Nanobody side chains against a DUF1876 protein

The surface covered by this nanobody consisted of short helical stretches and neighbouring loops, with nonpolar side chains lying among acidic residues and arginines. It belonged to a DUF1876 domain-containing protein from Actinomycetota. All structures and binding outcomes here came from computation, and none was measured.

Target sequence: MMKAHFTGQTRDGRTVTWERGEWSGDPTLVRQADALRRDDDSMRGIATAIAAVVGADGQVSEALRQALDGD

Starting nanobody, numbered sequentially along the chain: QVQLVESGGGLVQAGGSLRLSCAASGNIRRIDSMGWYRQTPGSQRELVATIDAVGGSLAGNTNYVDSVKGRFTISGDNAKNTVYLQMSSLKPEDTAVYYCNLRTLTSVPGLRLGYWGQGTQVTVSS

The predicted pose of the binder on its target:
């Protein structure tokens, strides 16, 4: 199964990424996003966690936007 | 993909005027607001002005940082998905990179997404 590549970036430039089941990026953002995700491994759940952590002052990848915004 | 492209920056003498433009392109849905922020080296981006969407139109409430009230005006052109910042009575302390911001709603209540342009330099000489 193809897994999405989600990235978020805070206003101050820190990033958090989810790709192929793995987190990468700023350790604090990763910890916060993983905590918000809890047991939700769905693409929507992951996307929601990243978006919440980086906030509306940040920005997110197009793939992440599509997972939340849909068609 | 959503893209924001700023234009209108440049060098201007104190007391002068500039009009910044920000065109949003791509598949944009459920606009919540657009706005302008500015940043100097070593500082965080600060709010300059925002305009809310009402019924999909950039015609809602506006908000300004105190230091620009009476000098700057934000407005929108819904036909072009474009927001403008009319800057008048410019001062050297207005020198900064100006960034366009777009905020959209999502299907998750209370959760918004943000988008940023690459910035346009405004330099006000004394």
């Amino acid at each position: 199964m193809m897994k999405a590549h989600f990235t978020g970036q805070t206003r101050d430039g820190r990033t958090v990424t989810w790709e192929r089941g793995e987190w990468s990026g700023d350790p604090t953002l990763v910890r916060q996003a993983d905590a918000l995700r809890r047991d939700d491994d769905s693409m929507r759940g992951i996307a929601t966690a990243i978006a919440a952590v980086v906030g509306a002052d940040g920005q997110v990848s197009e793939a992440l936007r599509q997972a939340l915004d849909g068609d | 993909q959503v893209q924001l492209v700023e234009s209108g920056g440049g060098l201007v003498q104190a007391g002068g005027s500039l009009r910044l433009s920000c065109a949003a392109s791509g598949n944009i849905r459920r606009i919540d607001s657009m706005g302008w922020y500015r940043q100097t080296p070593g500082s965080q981006r600060e709010l300059v002005a925002t305009i809310d969407a009402v019924g999909g139109s950039l015609a809602g409430n506006t908000n300004y940082v105190d230091s620009v009230k009476g000098r700057f005006t934000i407005s929108g052109d819904n036909a072009k998905n474009t927001v403008y910042l009319q800057m008048s009575s410019l001062k050297p302390e207005d020198t900064a990179v100006y960034y366009c911001n777009l905020r959209t709603l999502t299907s998750v209540p209370g959760l918004r997404l943000g988008y940023w342009g690459q910035g346009t330099q405004v330099t006000v000489s004394s």

At the start, binder CDR3 ran across the target from R44 to L68, while CDR1 faced the acidic end of the target chain. Framework residues Q1, V2 and W116 also made contact. Each candidate carried one replacement in the reference, meaning the best design so far, and only improvements were carried forward.

The first candidate carried S107N in CDR3, which was predicted to be detrimental to binding. Serine had hydrogen-bonded to target R44 and the backbone of L68, whereas the asparagine variant could not be placed reliably. The longer amide may not have fitted a site suited to a small hydroxyl.

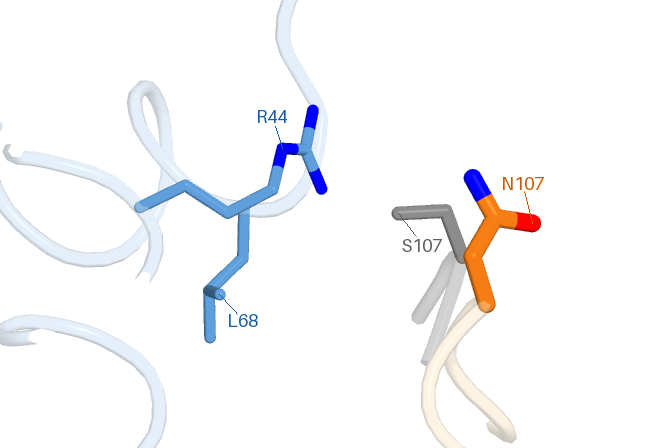
Binder S107N near target R44 and L68, with the old side chain gray, the new one orange and the target residues blue. Here and below, any dashes link polar atoms that lie close in one sampled model; the description keeps to bonds found in a majority of the models.

The CDR3 replacement R103K strengthened predicted binding. Arginine had rested against target A56 and formed a salt bridge with D57. Lysine kept both interactions and also packed against D57, so its slimmer tip perhaps fitted this loop better while supplying the same charge. This candidate became the reference.

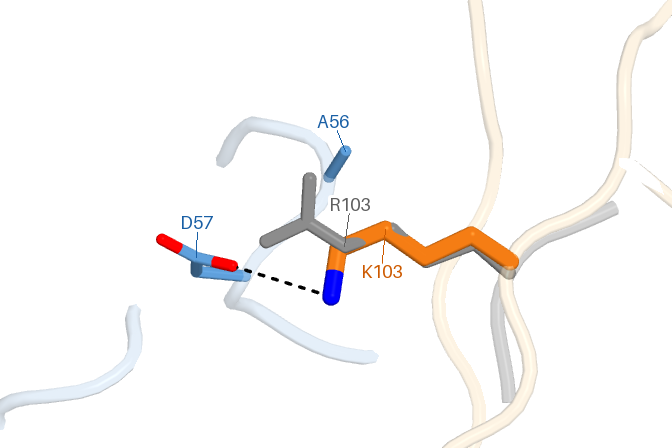
Binder R103K beside target A56 and D57.

Following R112D in CDR3, the binder was expected to bind far less tightly. Arginine had lain against target A56, but with aspartate no dependable complex emerged. A short, negative side chain probably offered little packing and may have been repelled by nearby target D57.

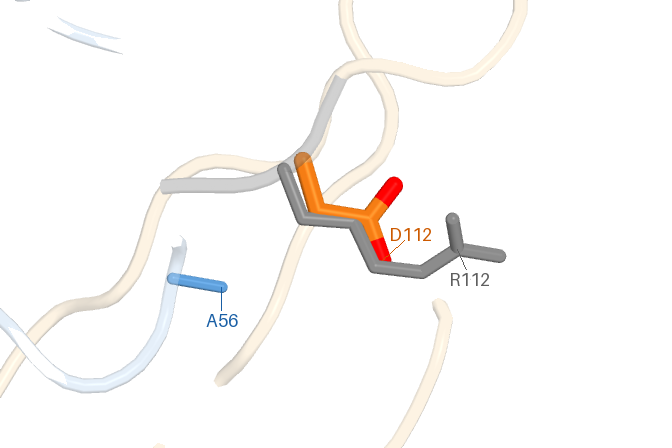
Binder R112D beside target A56.

In CDR1, N27Y kept modelled binding about steady. Asparagine had hydrogen-bonded to target D71, which tyrosine only grazed. That bond apparently mattered little, and the reference retained N27.

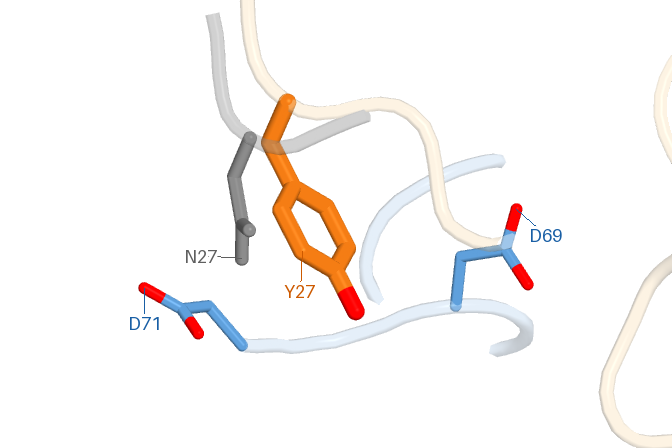
Binder N27Y with target D69 and D71.

As a result of R29K in CDR1, predicted affinity was neither gained nor lost. In the reference, arginine hydrogen-bonded to the backbone of target G70. Lysine only brushed D69 and G70, and binder L113 lost its contact with target V60. Neither loss seemed costly, but without a gain R29 stayed.

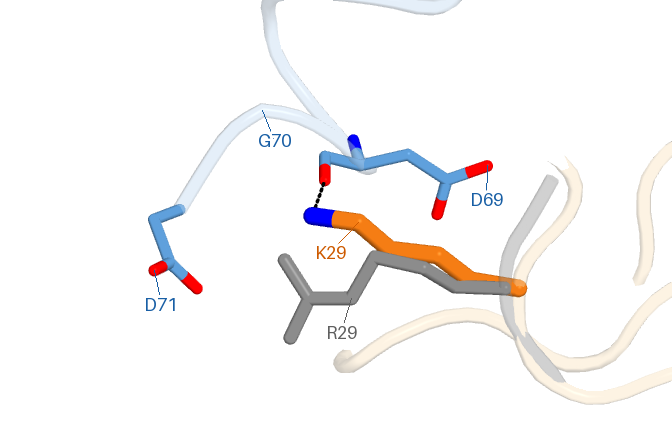
Binder R29K with target D69, G70 and D71.

For binding to the target, T106M in CDR3 was computed to be strongly detrimental. Threonine had made only light contact with target L68, and the methionine variant had no well-defined placement. That contact alone did not explain so large a loss; the short, branched threonine may have helped shape the loop.

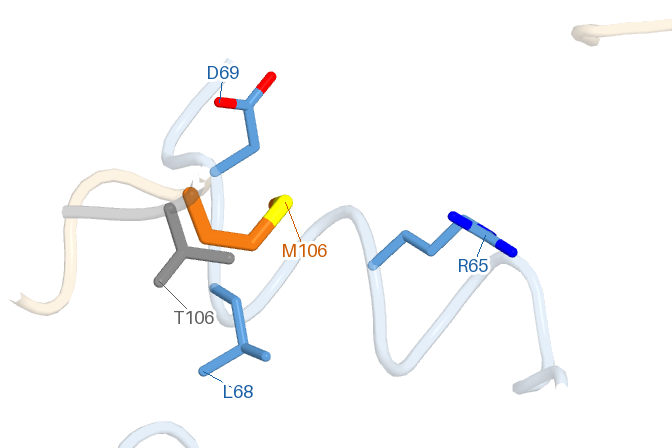
Binder T106M with target R65, L68 and D69.

At the end of CDR3, Y115W weakened predicted binding. Both rings lay against target R65, so the contacts gave no clear cause. The larger indole was possibly harder to accommodate.

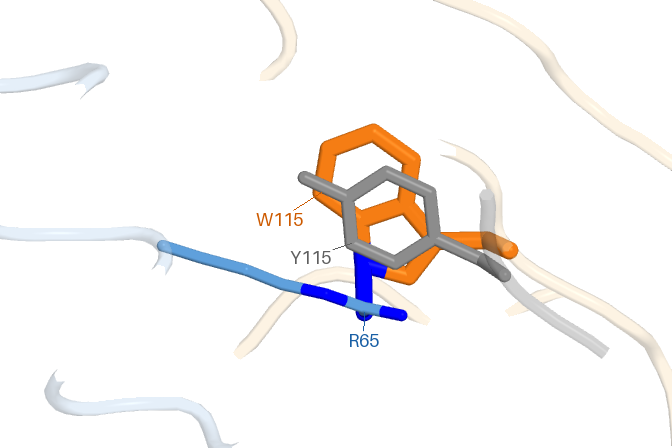
Binder Y115W beside target R65.

Following Y115A, the binder was predicted to hold the target more tightly. Alanine gave up the ring's packing against target R65 and only skimmed it and G58. Elsewhere, however, binder T104 gained a hydrogen bond to target R65, binder T106 settled against target L68, and binder R30 hydrogen-bonded to the backbone of target D69. Together with the tryptophan result, this suggested that bulk here kept other residues from seating well. Y115A joined R103K in the reference.

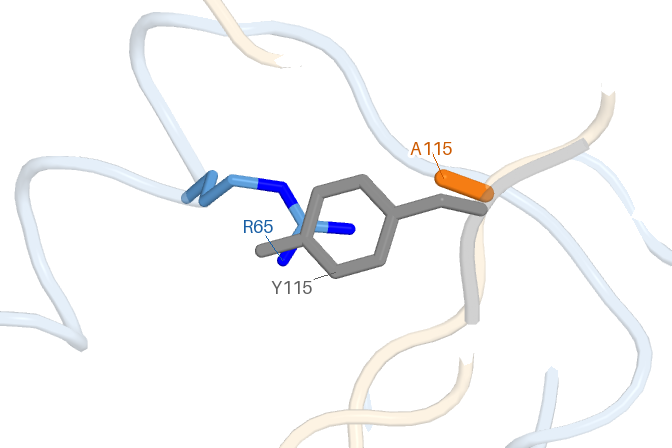
Binder Y115A beside target R65.

On this background, R112M kept computed binding about level and was not retained. Methionine packed against target A56 as arginine had, although the backbone of binder S107 lost a hydrogen bond to target R44. Read alongside the aspartate result, this implied that a long side chain mattered more than positive charge.

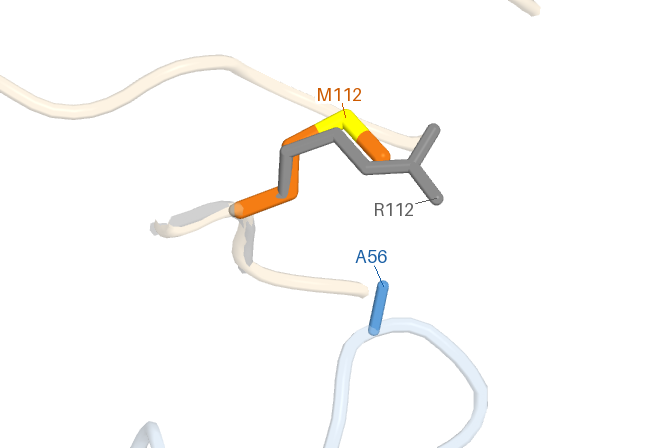
Binder R112M beside target A56.

As a result of L105G in CDR3, expected affinity was essentially unchanged. Leucine had made no consistent target contact, and glycine scarcely reached target D69. Binder R29 gained a hydrogen bond to the D69 backbone, while binder V108 and R112 lost their packing against target T48 and A56, respectively. These shifts may have cancelled out, and L105 stayed.

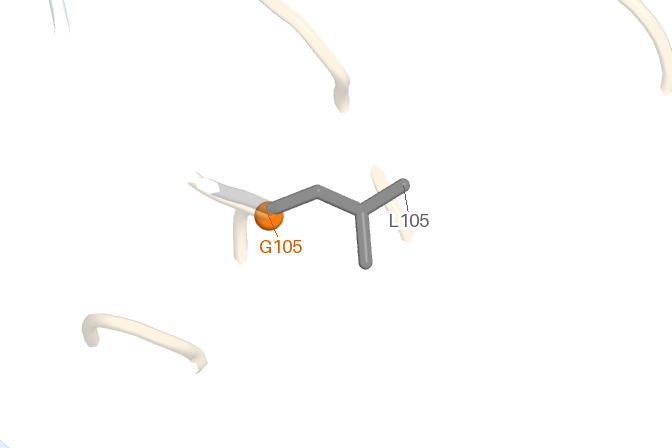
Binder L105G, with no target residue close enough to be drawn.

For binding to the target, L111I in CDR3 was predicted to be beneficial. Leucine had covered T48, A51 and A52 on a target helix. Isoleucine kept T48 and A52, and binder R30 lost its hydrogen bond to the backbone of target D69. The contacts did not explain the gain, though branching nearer the backbone may have suited this patch of small residues. L111I entered the reference.

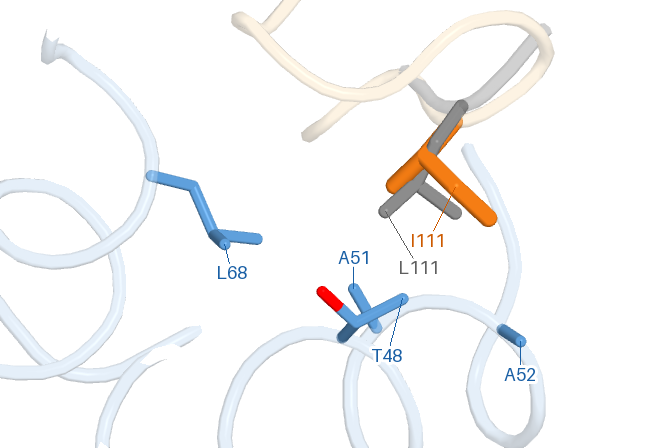
Binder L111I with target T48, A51, A52 and L68.

The CDR3 replacement V108F greatly weakened modelled binding. Valine had lightly touched target R44, T48 and L68, and phenylalanine packed against them. Next door, binder S107 gained a hydrogen bond to target D71 but lost its backbone bond to R44 and its bonds to the L68 backbone. The ring appeared to gain its packing by displacing a more valuable neighbour.

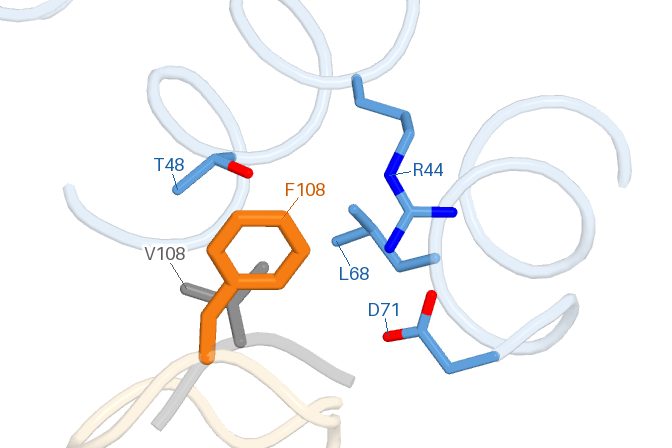
Binder V108F with target R44, T48, L68 and D71.

Following V108P, the binder was expected to bind far less tightly. Valine's light contacts with target R44, T48 and L68 gave way to an uncertain arrangement of the chains. Proline restricts the backbone and lacks an amide hydrogen, so it too may have disturbed the loop around binder S107.

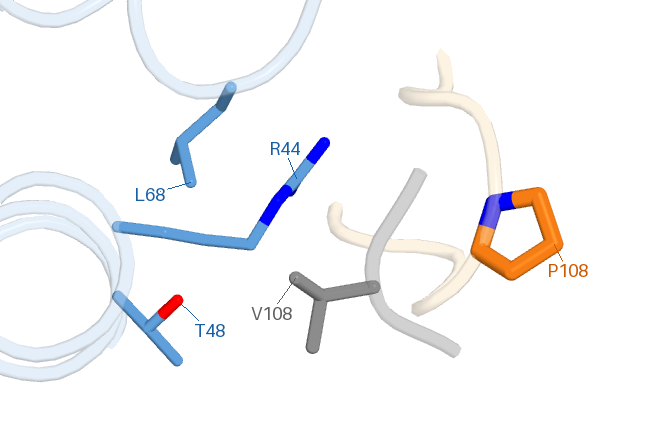
Binder V108P with target R44, T48 and L68.

Tried on the updated reference, R29K again kept predicted binding steady and was not adopted. Arginine by now only grazed target D69 and D71, and lysine made no lasting contact. Binder R30 regained its hydrogen bond to the D69 backbone, without evident benefit.

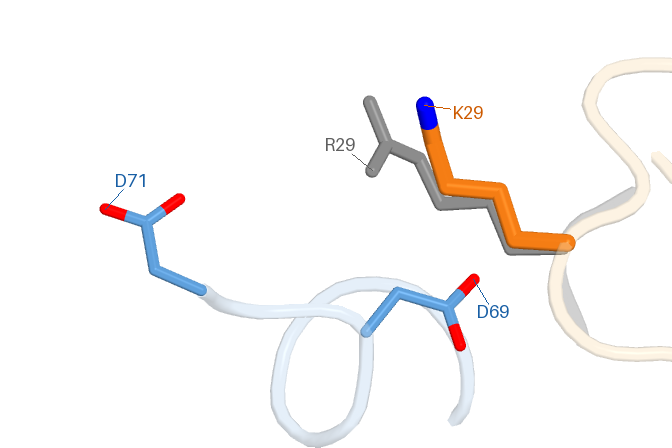
Binder R29K with target D69 and D71.

As a result of R29L, much predicted affinity was lost. Arginine's contacts with target D69 and D71 had been faint, yet the leucine variant could not be positioned with confidence. Since lysine was tolerated, positive charge near this acidic tail probably mattered even without a fixed salt bridge.

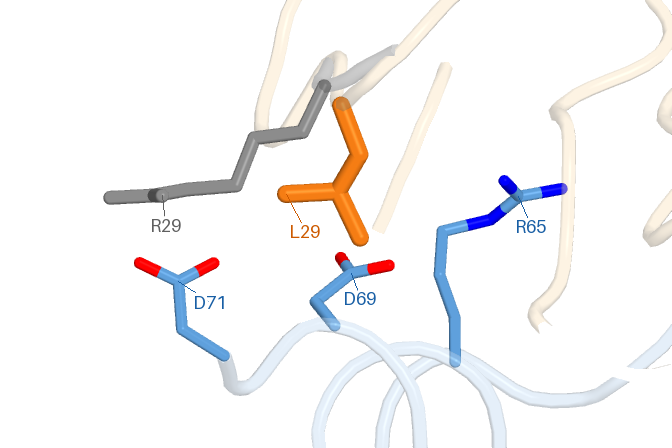
Binder R29L laid onto the earlier design's pose, with target R65, D69 and D71.

For binding to the target, G114F in CDR3 was computed to be severely detrimental. The glycine backbone had hydrogen-bonded to target R65, and no trustworthy complex was obtained with phenylalanine. A ring may have blocked that close approach or disfavoured a backbone shape available to glycine.

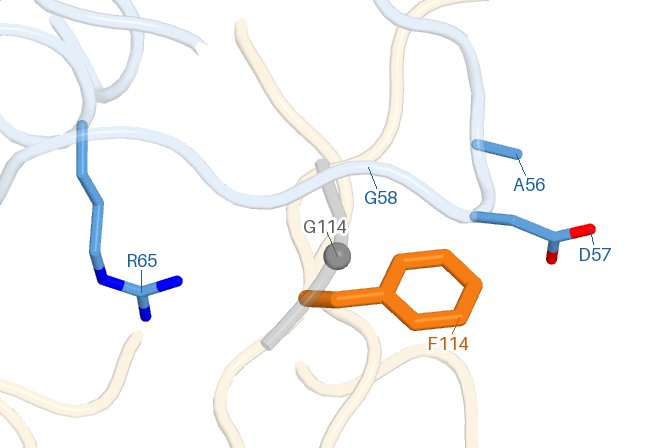
Binder G114F with target A56, D57, G58 and R65.

The best design overall combined R103K, L111I and Y115A. Its predicted binding was far better than that of the starting nanobody, and its interface was modelled with moderate confidence.

Final sequence: QVQLVESGGGLVQAGGSLRLSCAASGNIRRIDSMGWYRQTPGSQRELVATIDAVGGSLAGNTNYVDSVKGRFTISGDNAKNTVYLQMSSLKPEDTAVYYCNLKTLTSVPGIRLGAWGQGTQVTVSS

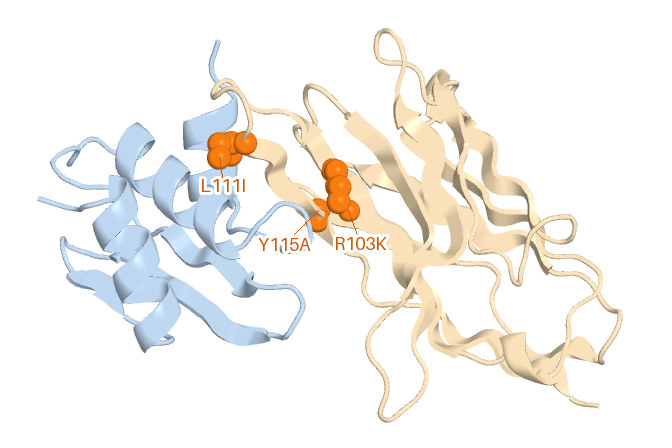
The whole final complex, with the target pale blue, the binder pale orange and the side chains from R103K, L111I and Y115A as orange spheres.

Overall, the predictions favoured a closely fitted CDR3. They preferred lysine at binder position 103 opposite target D57, serine at 107 bonding to target R44 and the L68 and G70 backbones, and isoleucine at 111 against target T48 and A52. Around target R65 they favoured small residues, G114 and A115, with binder T104 and the G114 backbone supplying hydrogen bonds. They also favoured compact residues at binder 106 and 108, a long side chain at 112 against target A56, and positive charge at 29. Binder L113, against target V60, R65 and L68, and framework residues Q1, V2, Y37, R45 and W116 completed the modelled interface but were never varied.

The predictions disfavoured larger side chains at binder 106 and 107, aromatic rings at 108, 114 and 115, proline at 108, aspartate at 112 and leucine at 29. On this surface, preserving the loop's close fit appeared to be worth more than adding bulk.